Client: The target is the IraD/Gp25-like domain-containing protein from Sandaracinus amylolyticus, possibly just one domain of it: MMRRGLFDRLESGARQIGEAESIVAHLHALLNARGIVDLTDLVHTLPDGMRSVELTIKKAIESHEPRLAQVSVRHLPGDDALRLDFQVQARLAADPRRALRLRTWVRLPGRFRVD

The starting binder is an antibody Fv: VH: DVQLQESGPSLVKPSQTLSLTCSVTGDSVGLWYWSWIRKFPGNRLEYMGFVGDDGNTYYNPSLKSRISITRDTSKNQYYLDLNSVTTEDTATYYCANDDLLYWGQGTLVTVSA VL: DIVLTQSPATLSVTPGNSVSLSCRASQSISDILHWYQQKSHESPRLLIKYASTLESGIPSRFSGSGSGTDFTLSINSVETEDFGMYFCQQDYNYNKTFGGGTKLEIK

A model of the two together, with the target as the first chain:
Amino acid sequence: MMRRGLFDRLESGARQIGEAESIVAHLHALLNARGIVDLTDLVHTLPDGMRSVELTIKKAIESHEPRLAQVSVRHLPGDDALRLDFQVQARLAADPRRALRLRTWVRLPGRFRVD
Amino acid sequence: DVQLQESGPSLVKPSQTLSLTCSVTGDSVGLWYWSWIRKFPGNRLEYMGFVGDDGNTYYNPSLKSRISITRDTSKNQYYLDLNSVTTEDTATYYCANDDLLYWGQGTLVTVSA
Amino acid sequence: DIVLTQSPATLSVTPGNSVSLSCRASQSISDILHWYQQKSHESPRLLIKYASTLESGIPSRFSGSGSGTDFTLSINSVETEDFGMYFCQQDYNYNKTFGGGTKLEIK
């Protein structure tokens, strides 16, 4: 579930909330697009290759979502061996003092969810 | 823009603890990850570790229990402590951000009796 | 540890000529290799990320290629400001490692 920051809770941020929702929708599409994120070969390297999975997701987001900059992806440990959860932090390219924090996850071998 | 600046003693005696501070401007040490790297005489670079936004750390296994990386978000600083130093710890120490894009200027620390 | 072996250790070149620097990894690291330049008395400067992506603000005479274990940094028409040390760095796992470096010097 997405943990919203101060940016998402302000009344003056109604347009900012809409932009965040637009970004989340785009991330959902791009993470599931053919040829953008391919974890097939990386899954066999886990847990040792988790950094490579994080960076694969980071690269995909930075390459295809220009409204975000300085993307950081961190694996969040969980109880389900078939589910990978990640926290994504990024700056808005138009206002780098503002950060967006969201969660993305995938159930292997499945599609990403972003919330 | 993000700027990082190392500070601390330039001379440390063997068996003591090397302690360095990285002061950060233009970003918050409470967000993302923050790294320490060192360069030995002879131009060998070694990644030492990081402290993350939740206080989690990663340390290079070669440094094992000698290293501690901590942060103080109220001062917007993070720290390196390296225990039980020897002359082999003589190096230029750098702080850097998560993706090693922004680096401090580096500070030479000499370990000598 | 993932060992990165850079060759040659030293390259002597006349400005205007082109050079290639090699970095070889002890295991496959996909494309997760970055190139840095370090001039005397300066901090390392990121040039190339993910083997081939030029960092913003880096001159287009720099390029990178490779995947798996073999990687190359190329400098087309070397300029006097390009002399210094070049390091590759793998980011495939949390225990990041650097190559031993290639010194680019004037011939």
């Amino acid at each position: 579930m997405m943990r919203r920051g101060l940016f998402d809770r302000l009344e003056s941020g109604a347009r900012q909330i809409g932009e965040a929702e637009s970004i989340v929708a785009h991330l959902h599409a791009l993470l599931n697009a053919r040829g953008i994120v391919d974890l097939t070969d990386l899954v066999h390297t886990l847990p040792d290759g988790m950094r490579s999975v994080e960076l694969t997701i980071k690269k995909a987001i930075e390459s295809h979502e220009p409204r975000l900059a300085q993307v950081s992806v961190r694996h969040l440990p969980g109880d389900d061996a078939l589910r990978l959860d990640f926290q994504v932090q990024a700056r808005l390219a138009a206002d780098p003092r503002r950060a967006l924090r969201l969660r993305t996850w995938v159930r292997l071998p499945g599609r990403f969810r972003v919330d | 823009d993000v700027q990082l600046q190392e500070s601390g003693p330039s001379l440390v005696k063997p068996s003591q603890t090397l302690s360095l501070t990285c002061s950060v401007t233009g970003d918050s040490v409470g967000l993302w990850y923050w790294s320490w790297i060192r360069k030995f005489p002879g131009n060998r670079l070694e990644y030492m570790g990081f402290v993350g936004d939740d206080g989690n750390t990663y340390y290079n296994p070669s440094l094992k229990s000698r290293i501690s990386i901590t942060r103080d978000t109220s001062k917007n600083q993070y720290y390196l402590d390296l225990n039980s130093v020897t002359t082999e710890d003589t190096a230029t120490y750098y702080c850097a951000n998560d993706d090693l894009l922004y680096w401090g200027q580096g500070t030479l620390v000499t370990v000598s009796a | 540890d993932i060992v990165l072996t850079q060759s040659p250790a030293t390259l002597s070149v006349t400005p205007g000529n082109s050079v290639s620097l090699s970095c070889r990894a002890s295991q496959s690291i996909s494309d997760i290799l970055h190139w840095y330049q370090q001039k005397s008395h300066e901090s390392p400067r990121l040039l190339i990320k993910y083997a081939s992506t030029l960092e913003s603000g880096i001159p287009s005479r720099f390029s990178g290629s490779g995947s798996g274990t073999d990687f190359t940094l190329s400098i087309n028409s070397v300029e006097t400001e390009d002399f210094g040390m070049y390091f590759c760095q793998q980011d495939y796992n949390y225990n990041k490692t650097f190559g031993g470096g290639t010194k680019l010097e004037i011939k």

Where do they meet?

Consultant: Every contact and outcome here comes from computed structures, with nothing measured experimentally. HC and LC mark the binder's heavy and light chains, each numbered sequentially.

The HC faces mainly the target's strands. In CDR-H1, HC Trp32 lies against target Ser72, Gln89, Ala90 and Arg91, while HC Tyr33 rests on target Arg74. HC aspartates pair with target Arg74, Arg91 and Arg101. The LC covers a helical stretch of the target that includes Arg51, Ser52, Glu54, Leu55 and Lys59. Broadly, acidic and aromatic binder residues meet a site rich in positive charge.

Client: What happens with HC p.Asp27Tyr + LC p.Asp91Tyr?

Consultant: Predicted binding is much weaker. In the parent sequence, meaning the best design so far, HC Asp27 forms a salt bridge with target Arg91 and a hydrogen bond with target Gln70. LC Asp91 pairs with target Arg51 and touches target Leu55. The variant cannot be placed reliably on the target. Trading both charges for bulky rings is a plausible cause, but the two effects cannot be separated. Neither substitution is kept.

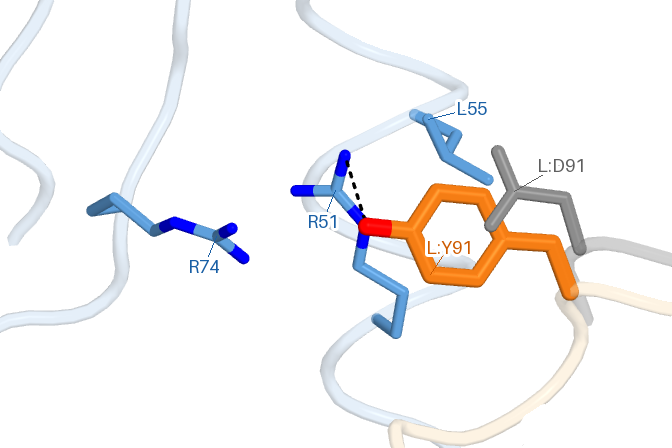
LC p.Asp91Tyr is shown with the old side chain in gray, the new one in orange, and target Arg51, Leu55 and Arg74 in blue. Only one of the repeated predictions is pictured each time, with dashes for its possible hydrogen bonds; a bond that most other predictions lack is treated as absent in the text.

Client: How does HC p.Asp98Trp fare?

Consultant: It greatly weakens predicted binding and is dropped. HC Asp98, in CDR-H3, hydrogen-bonds to target Ser72. No dependable arrangement emerges with tryptophan, so I can only infer that a small, acidic hydrogen-bond acceptor suits this spot better than a large ring.

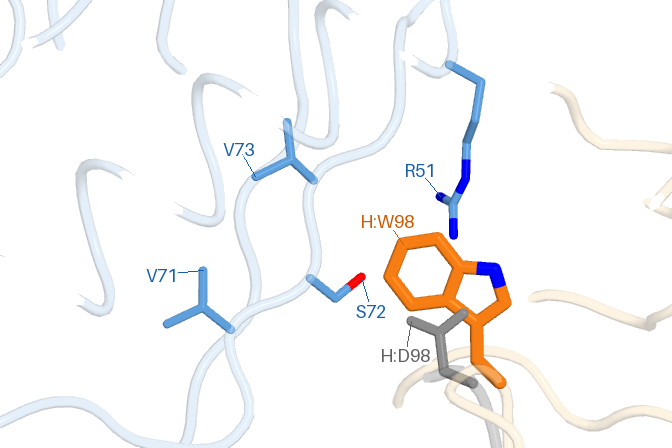
HC p.Asp98Trp is shown with target Arg51, Val71, Ser72 and Val73.

Client: And HC p.Trp32Gln + HC p.Asp98His?

Consultant: This pair is predicted to bind far more weakly, so the parent sequence stands. HC Trp32 spreads across the target's strands and hydrogen-bonds to the backbone of target Gln70. Glutamine offers much less surface, while histidine replaces the carboxylate that meets target Ser72. Either loss could matter, and the modelled complex is too uncertain to show what the new residues do.

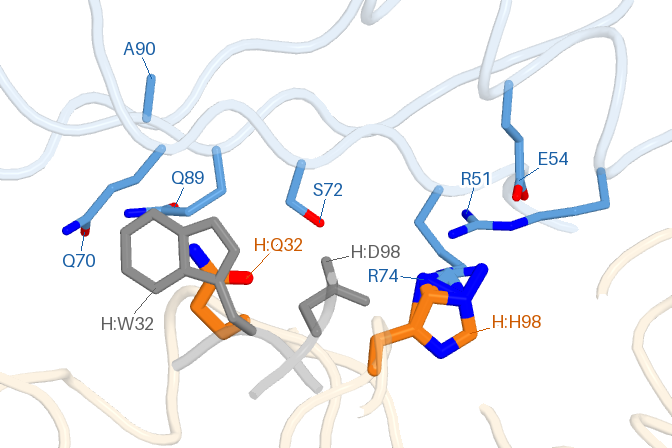
HC p.Trp32Gln + HC p.Asp98His is shown with target residues including Gln70, Ser72, Arg74 and Gln89.

Client: What about LC p.Ser30Arg?

Consultant: Predicted binding is essentially unchanged. LC Ser30, in CDR-L1, has no consistent contact with the target, whereas the longer arginine reaches target Leu42. An added contact need not bring a net gain, perhaps because holding a flexible side chain still has a cost. The parent sequence keeps serine.

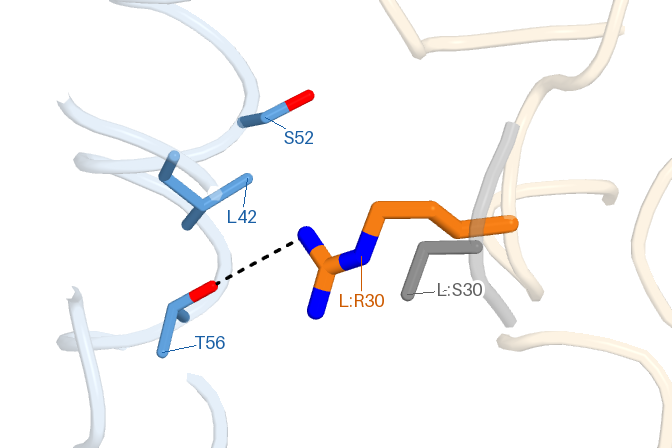
LC p.Ser30Arg appears with target Leu42, Ser52 and Thr56.

Client: What does HC p.Tyr33Trp do?

Consultant: It gives weaker predicted binding and is set aside. HC Tyr33 lies against target Arg74, a common pairing of an aromatic ring with a positive group. Tryptophan can do that in principle, but this variant has no trustworthy placement. The ring's size or shape may matter here.

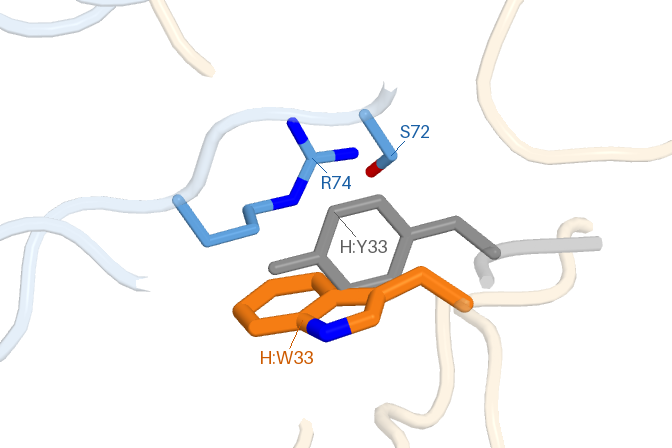
HC p.Tyr33Trp appears with target Ser72 and Arg74.

Client: What is the result of LC p.Tyr94His?

Consultant: Binding is predicted to be much weaker, and tyrosine stays. LC Tyr94, in CDR-L3, rests against target Arg51 and Glu54 and hydrogen-bonds to that glutamate. The shorter histidine may be unable to do both jobs, although the prediction leaves its contacts unresolved.

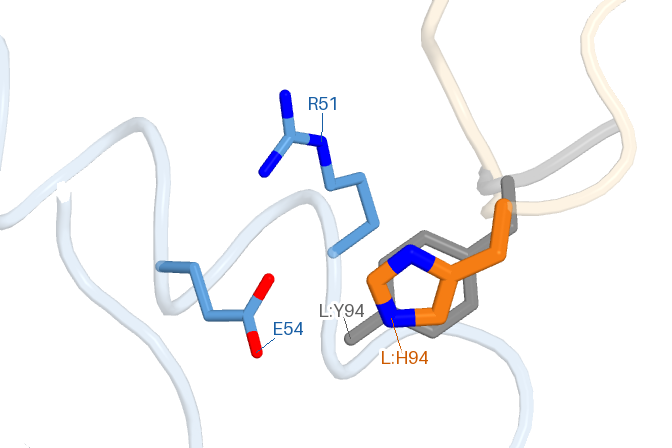
LC p.Tyr94His is drawn with target Arg51 and Glu54.

Client: How about HC p.Tyr33Glu?

Consultant: Predicted binding weakens, so it is not adopted. Glutamate might seem a natural partner for target Arg74, but no reliable complex appears to support such a salt bridge. Taken with the tryptophan result, this suggests that the fit of the tyrosine against that arginine is worth more than simply offering an opposite charge.

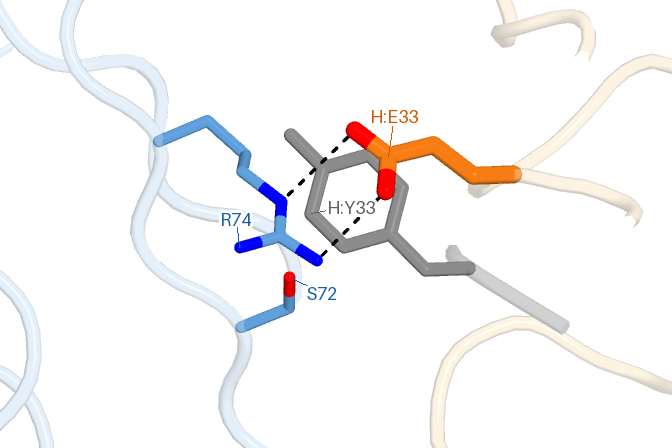
HC p.Tyr33Glu is drawn with target Ser72 and Arg74.

Client: And LC p.Tyr94Arg?

Consultant: The prediction is far weaker binding, leaving the parent sequence as it is. Arginine could in theory pair with target Glu54, but it removes the ring and brings a positive charge toward target Arg51. Repulsion is only a possibility, since the variant's position on the target is uncertain. Loss of the tyrosine's fit would explain both this and the histidine result.

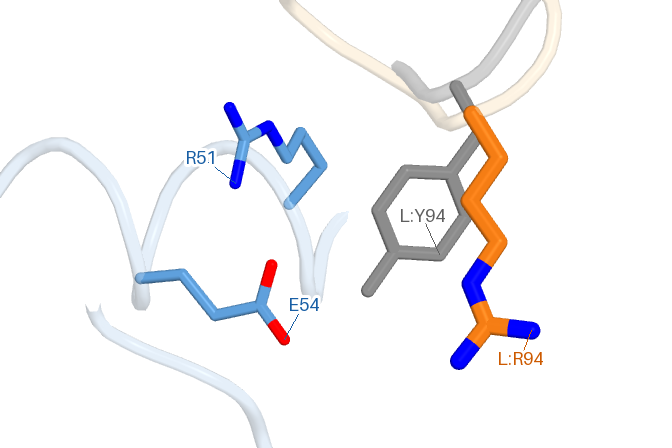
LC p.Tyr94Arg is shown beside target Arg51 and Glu54.

Client: What comes of HC p.Leu31Phe?

Consultant: Predicted binding is stronger, and this variant becomes the parent sequence. HC Leu31, in CDR-H1, only grazes target Gln89 and Arg101. Phenylalanine settles against both, as well as target Ala99, and its backbone hydrogen-bonds to target Gln89. A flat ring probably covers this strand surface better than a branched side chain. HC Asp98 also gains a salt bridge with target Arg74, so some of the benefit may come from a shift in the surrounding interface.

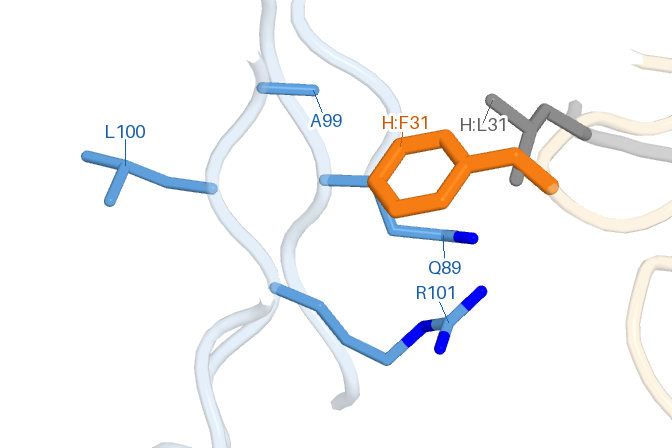
HC p.Leu31Phe is shown with target Gln89, Ala99, Leu100 and Arg101.

Client: How does HC p.Asp27Ser + LC p.Tyr50Val compare with that?

Consultant: Its predicted binding is weaker, and neither substitution carries forward. HC Ser27 holds target Arg91 by a hydrogen bond in place of the salt bridge. In CDR-L2, LC Tyr50 lies against target Lys59, but valine makes no lasting contact.

The effects spread. LC Asp31 loses its salt bridge to target Lys59, LC Tyr94 its packing against target Arg51, and HC Phe31 its backbone bond to target Gln89. New contacts, including backbone hydrogen bonds from HC Gly30 to target Arg101 and from HC Trp32 to target Gln89, apparently do not compensate. Either substitution, or both, could be responsible.

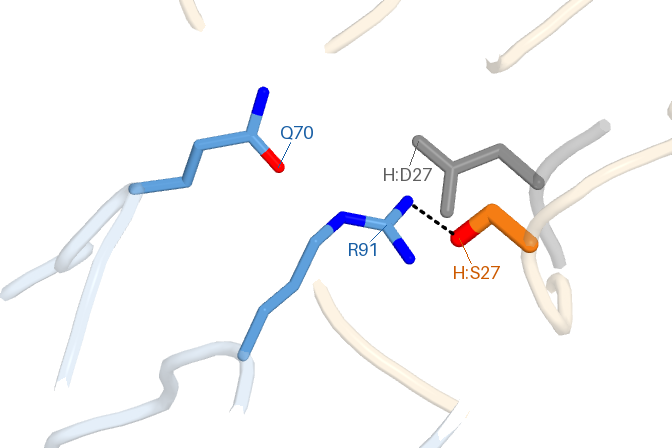
HC p.Asp27Ser is shown with target Gln70 and Arg91.

Client: What happens with LC p.Asp91Glu?

Consultant: It strengthens predicted binding and joins the parent sequence. LC Asp91, in CDR-L3, already forms a salt bridge with target Arg51. Glutamate keeps that bridge and also nestles against target Arg51 and Leu55. Its extra methylene seems to provide the reach for closer packing without giving up the charge.

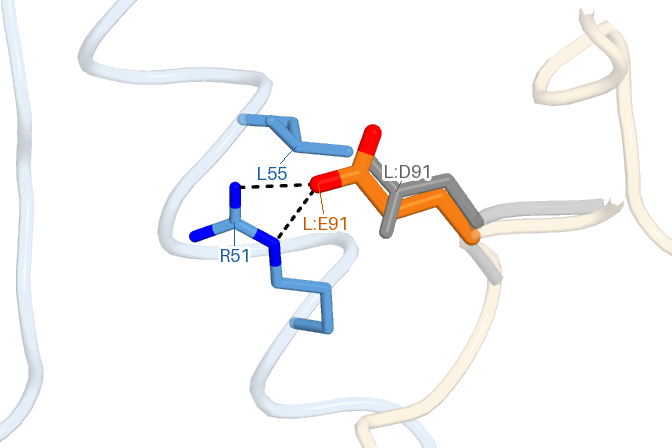
LC p.Asp91Glu appears with target Arg51 and Leu55.

Client: What about LC p.Tyr94Asn?

Consultant: Predicted binding becomes much weaker, so the variant is discarded. Asparagine merely brushes target Arg51, and the tyrosine's packing and hydrogen bond with target Glu54 are gone. LC Glu91 also stops packing against target Arg51. A short polar group apparently cannot span this gap, and the ring may help position the arginine for its other partner.

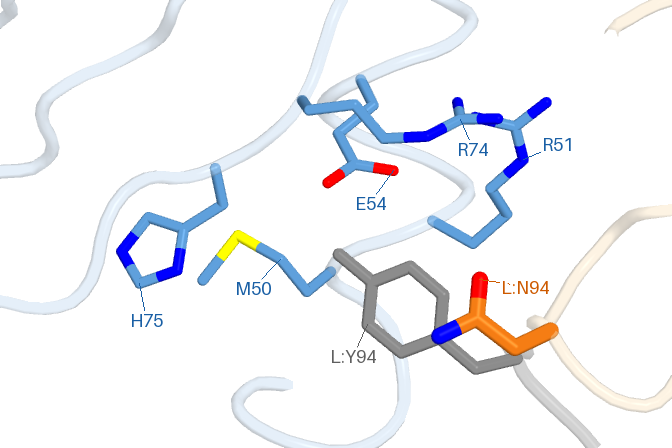
LC p.Tyr94Asn appears with target Met50, Arg51, Glu54, Arg74 and His75.

Client: And LC p.Tyr94Trp?

Consultant: That is also predicted to bind much more weakly, and tyrosine is retained. With no credible placement, the new contacts are unknown. Tryptophan is aromatic, but it is bulkier and lacks the hydroxyl, so I infer that target Arg51 and Glu54 favor tyrosine's particular combination of shape and hydrogen bonding.

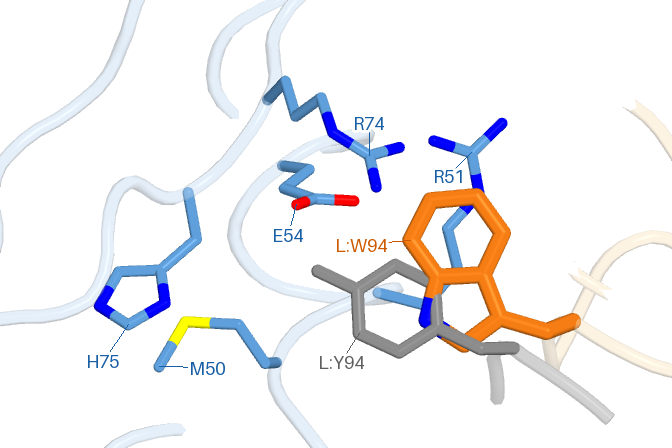
LC p.Tyr94Trp is drawn with target Met50, Arg51, Glu54, Arg74 and His75.

Client: How does HC p.Tyr33Ala + HC p.Asp53Thr turn out?

Consultant: Weaker binding is predicted, and the parent sequence is unchanged. Alanine hardly reaches target Arg74, although HC Phe50 now lies against that residue. In CDR-H2, HC Asp53 hydrogen-bonds to target Gln87 and Gln89 and forms a salt bridge with target Arg101. Threonine bonds to and rests against target Gln89 but loses the other two partners. The missing ring and the missing charge are both plausible costs, and this variant does not distinguish them.

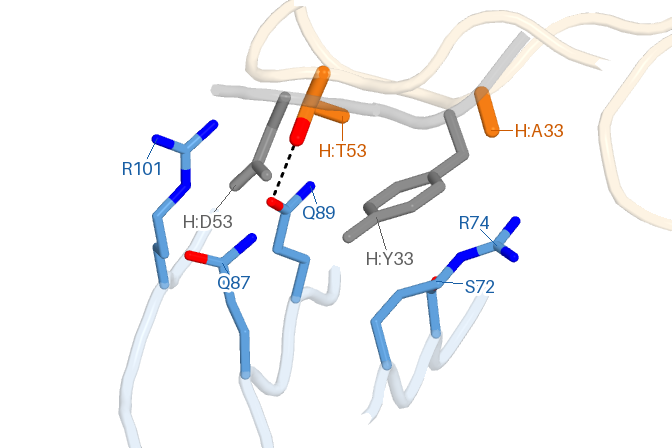
HC p.Tyr33Ala + HC p.Asp53Thr is drawn with target Ser72, Arg74, Gln87, Gln89 and Arg101.

Client: What does LC p.Ser30Arg + LC p.Asn93Thr do?

Consultant: Together they give stronger predicted binding, and both enter the parent sequence. LC Arg30 again reaches target Leu42, where serine has no stable contact. LC Thr93, in CDR-L3, only skims target Asp48 and Arg51, as the asparagine does. Elsewhere, HC Asp27 regains its hydrogen bond to target Gln70, while LC Tyr92 loses its backbone bond to target Ser52.

These contacts do not clearly explain the gain. The arginine alone is neutral in an earlier parent sequence, and the threonine never appears alone, so the credit stays with the pair.

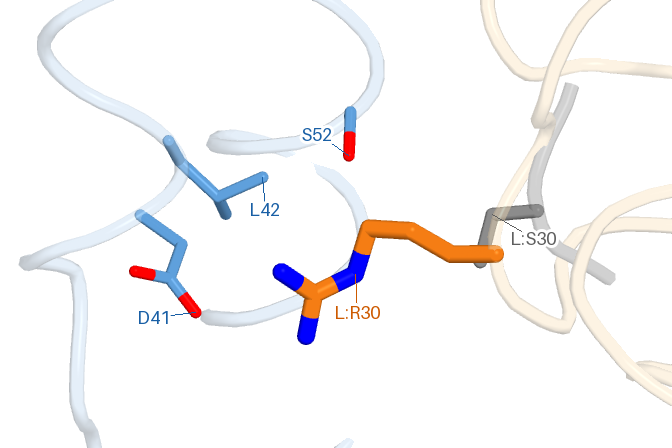
LC p.Ser30Arg is shown with target Asp41, Leu42 and Ser52.

Client: Which design is best overall?

Consultant: The one carrying HC p.Leu31Phe + LC p.Ser30Arg + LC p.Asp91Glu + LC p.Asn93Thr. Its predicted binding is much stronger than that of the starting design, though confidence in the modelled interface is moderate. Its sequence is: VH: DVQLQESGPSLVKPSQTLSLTCSVTGDSVGFWYWSWIRKFPGNRLEYMGFVGDDGNTYYNPSLKSRISITRDTSKNQYYLDLNSVTTEDTATYYCANDDLLYWGQGTLVTVSA VL: DIVLTQSPATLSVTPGNSVSLSCRASQSIRDILHWYQQKSHESPRLLIKYASTLESGIPSRFSGSGSGTDFTLSINSVETEDFGMYFCQQEYTYNKTFGGGTKLEIK

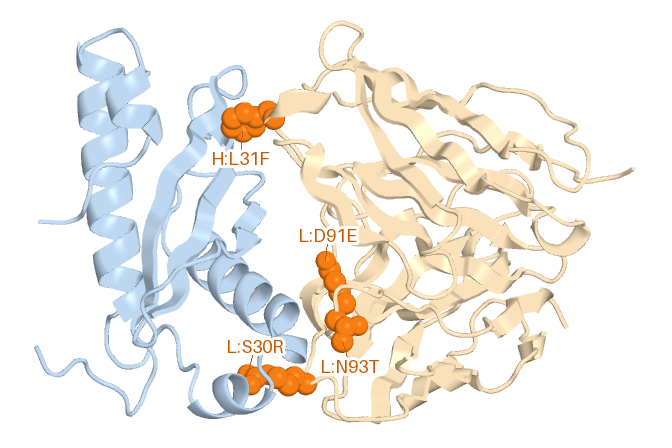
The whole final complex is shown with the target in pale blue, the binder in pale orange, and side chains that differ from the start as orange spheres.

Client: So what does this target want from a binder?

Consultant: The predictions favor acidic side chains facing its positive charges, with well-fitted aromatic rings beside them. On the strands, that means HC Phe31 and HC Trp32 around target Gln89, and HC Tyr33 against target Arg74. Aspartates at HC positions 27, 53 and 98 pair with target Arg91, Arg101 and Arg74, respectively.

On the helical side, they favor LC Glu91 against target Arg51 and Leu55, and especially LC Tyr94 across target Arg51 and Glu54. LC Asp31 and LC Tyr50 hold target Lys59, while LC Arg30 and LC Thr93 are favored together. The case for HC Asp27, HC Trp32, HC Asp53 and LC Tyr50 is less direct, since each changes only alongside another residue.

The predictions argue against giving up the salt bridges, putting tryptophan at HC position 98, or replacing HC Tyr33 or LC Tyr94, even with a larger ring or a seemingly complementary charge. The single substitutions they reward keep a residue's hydrophobic or acidic character and extend its packing against the target.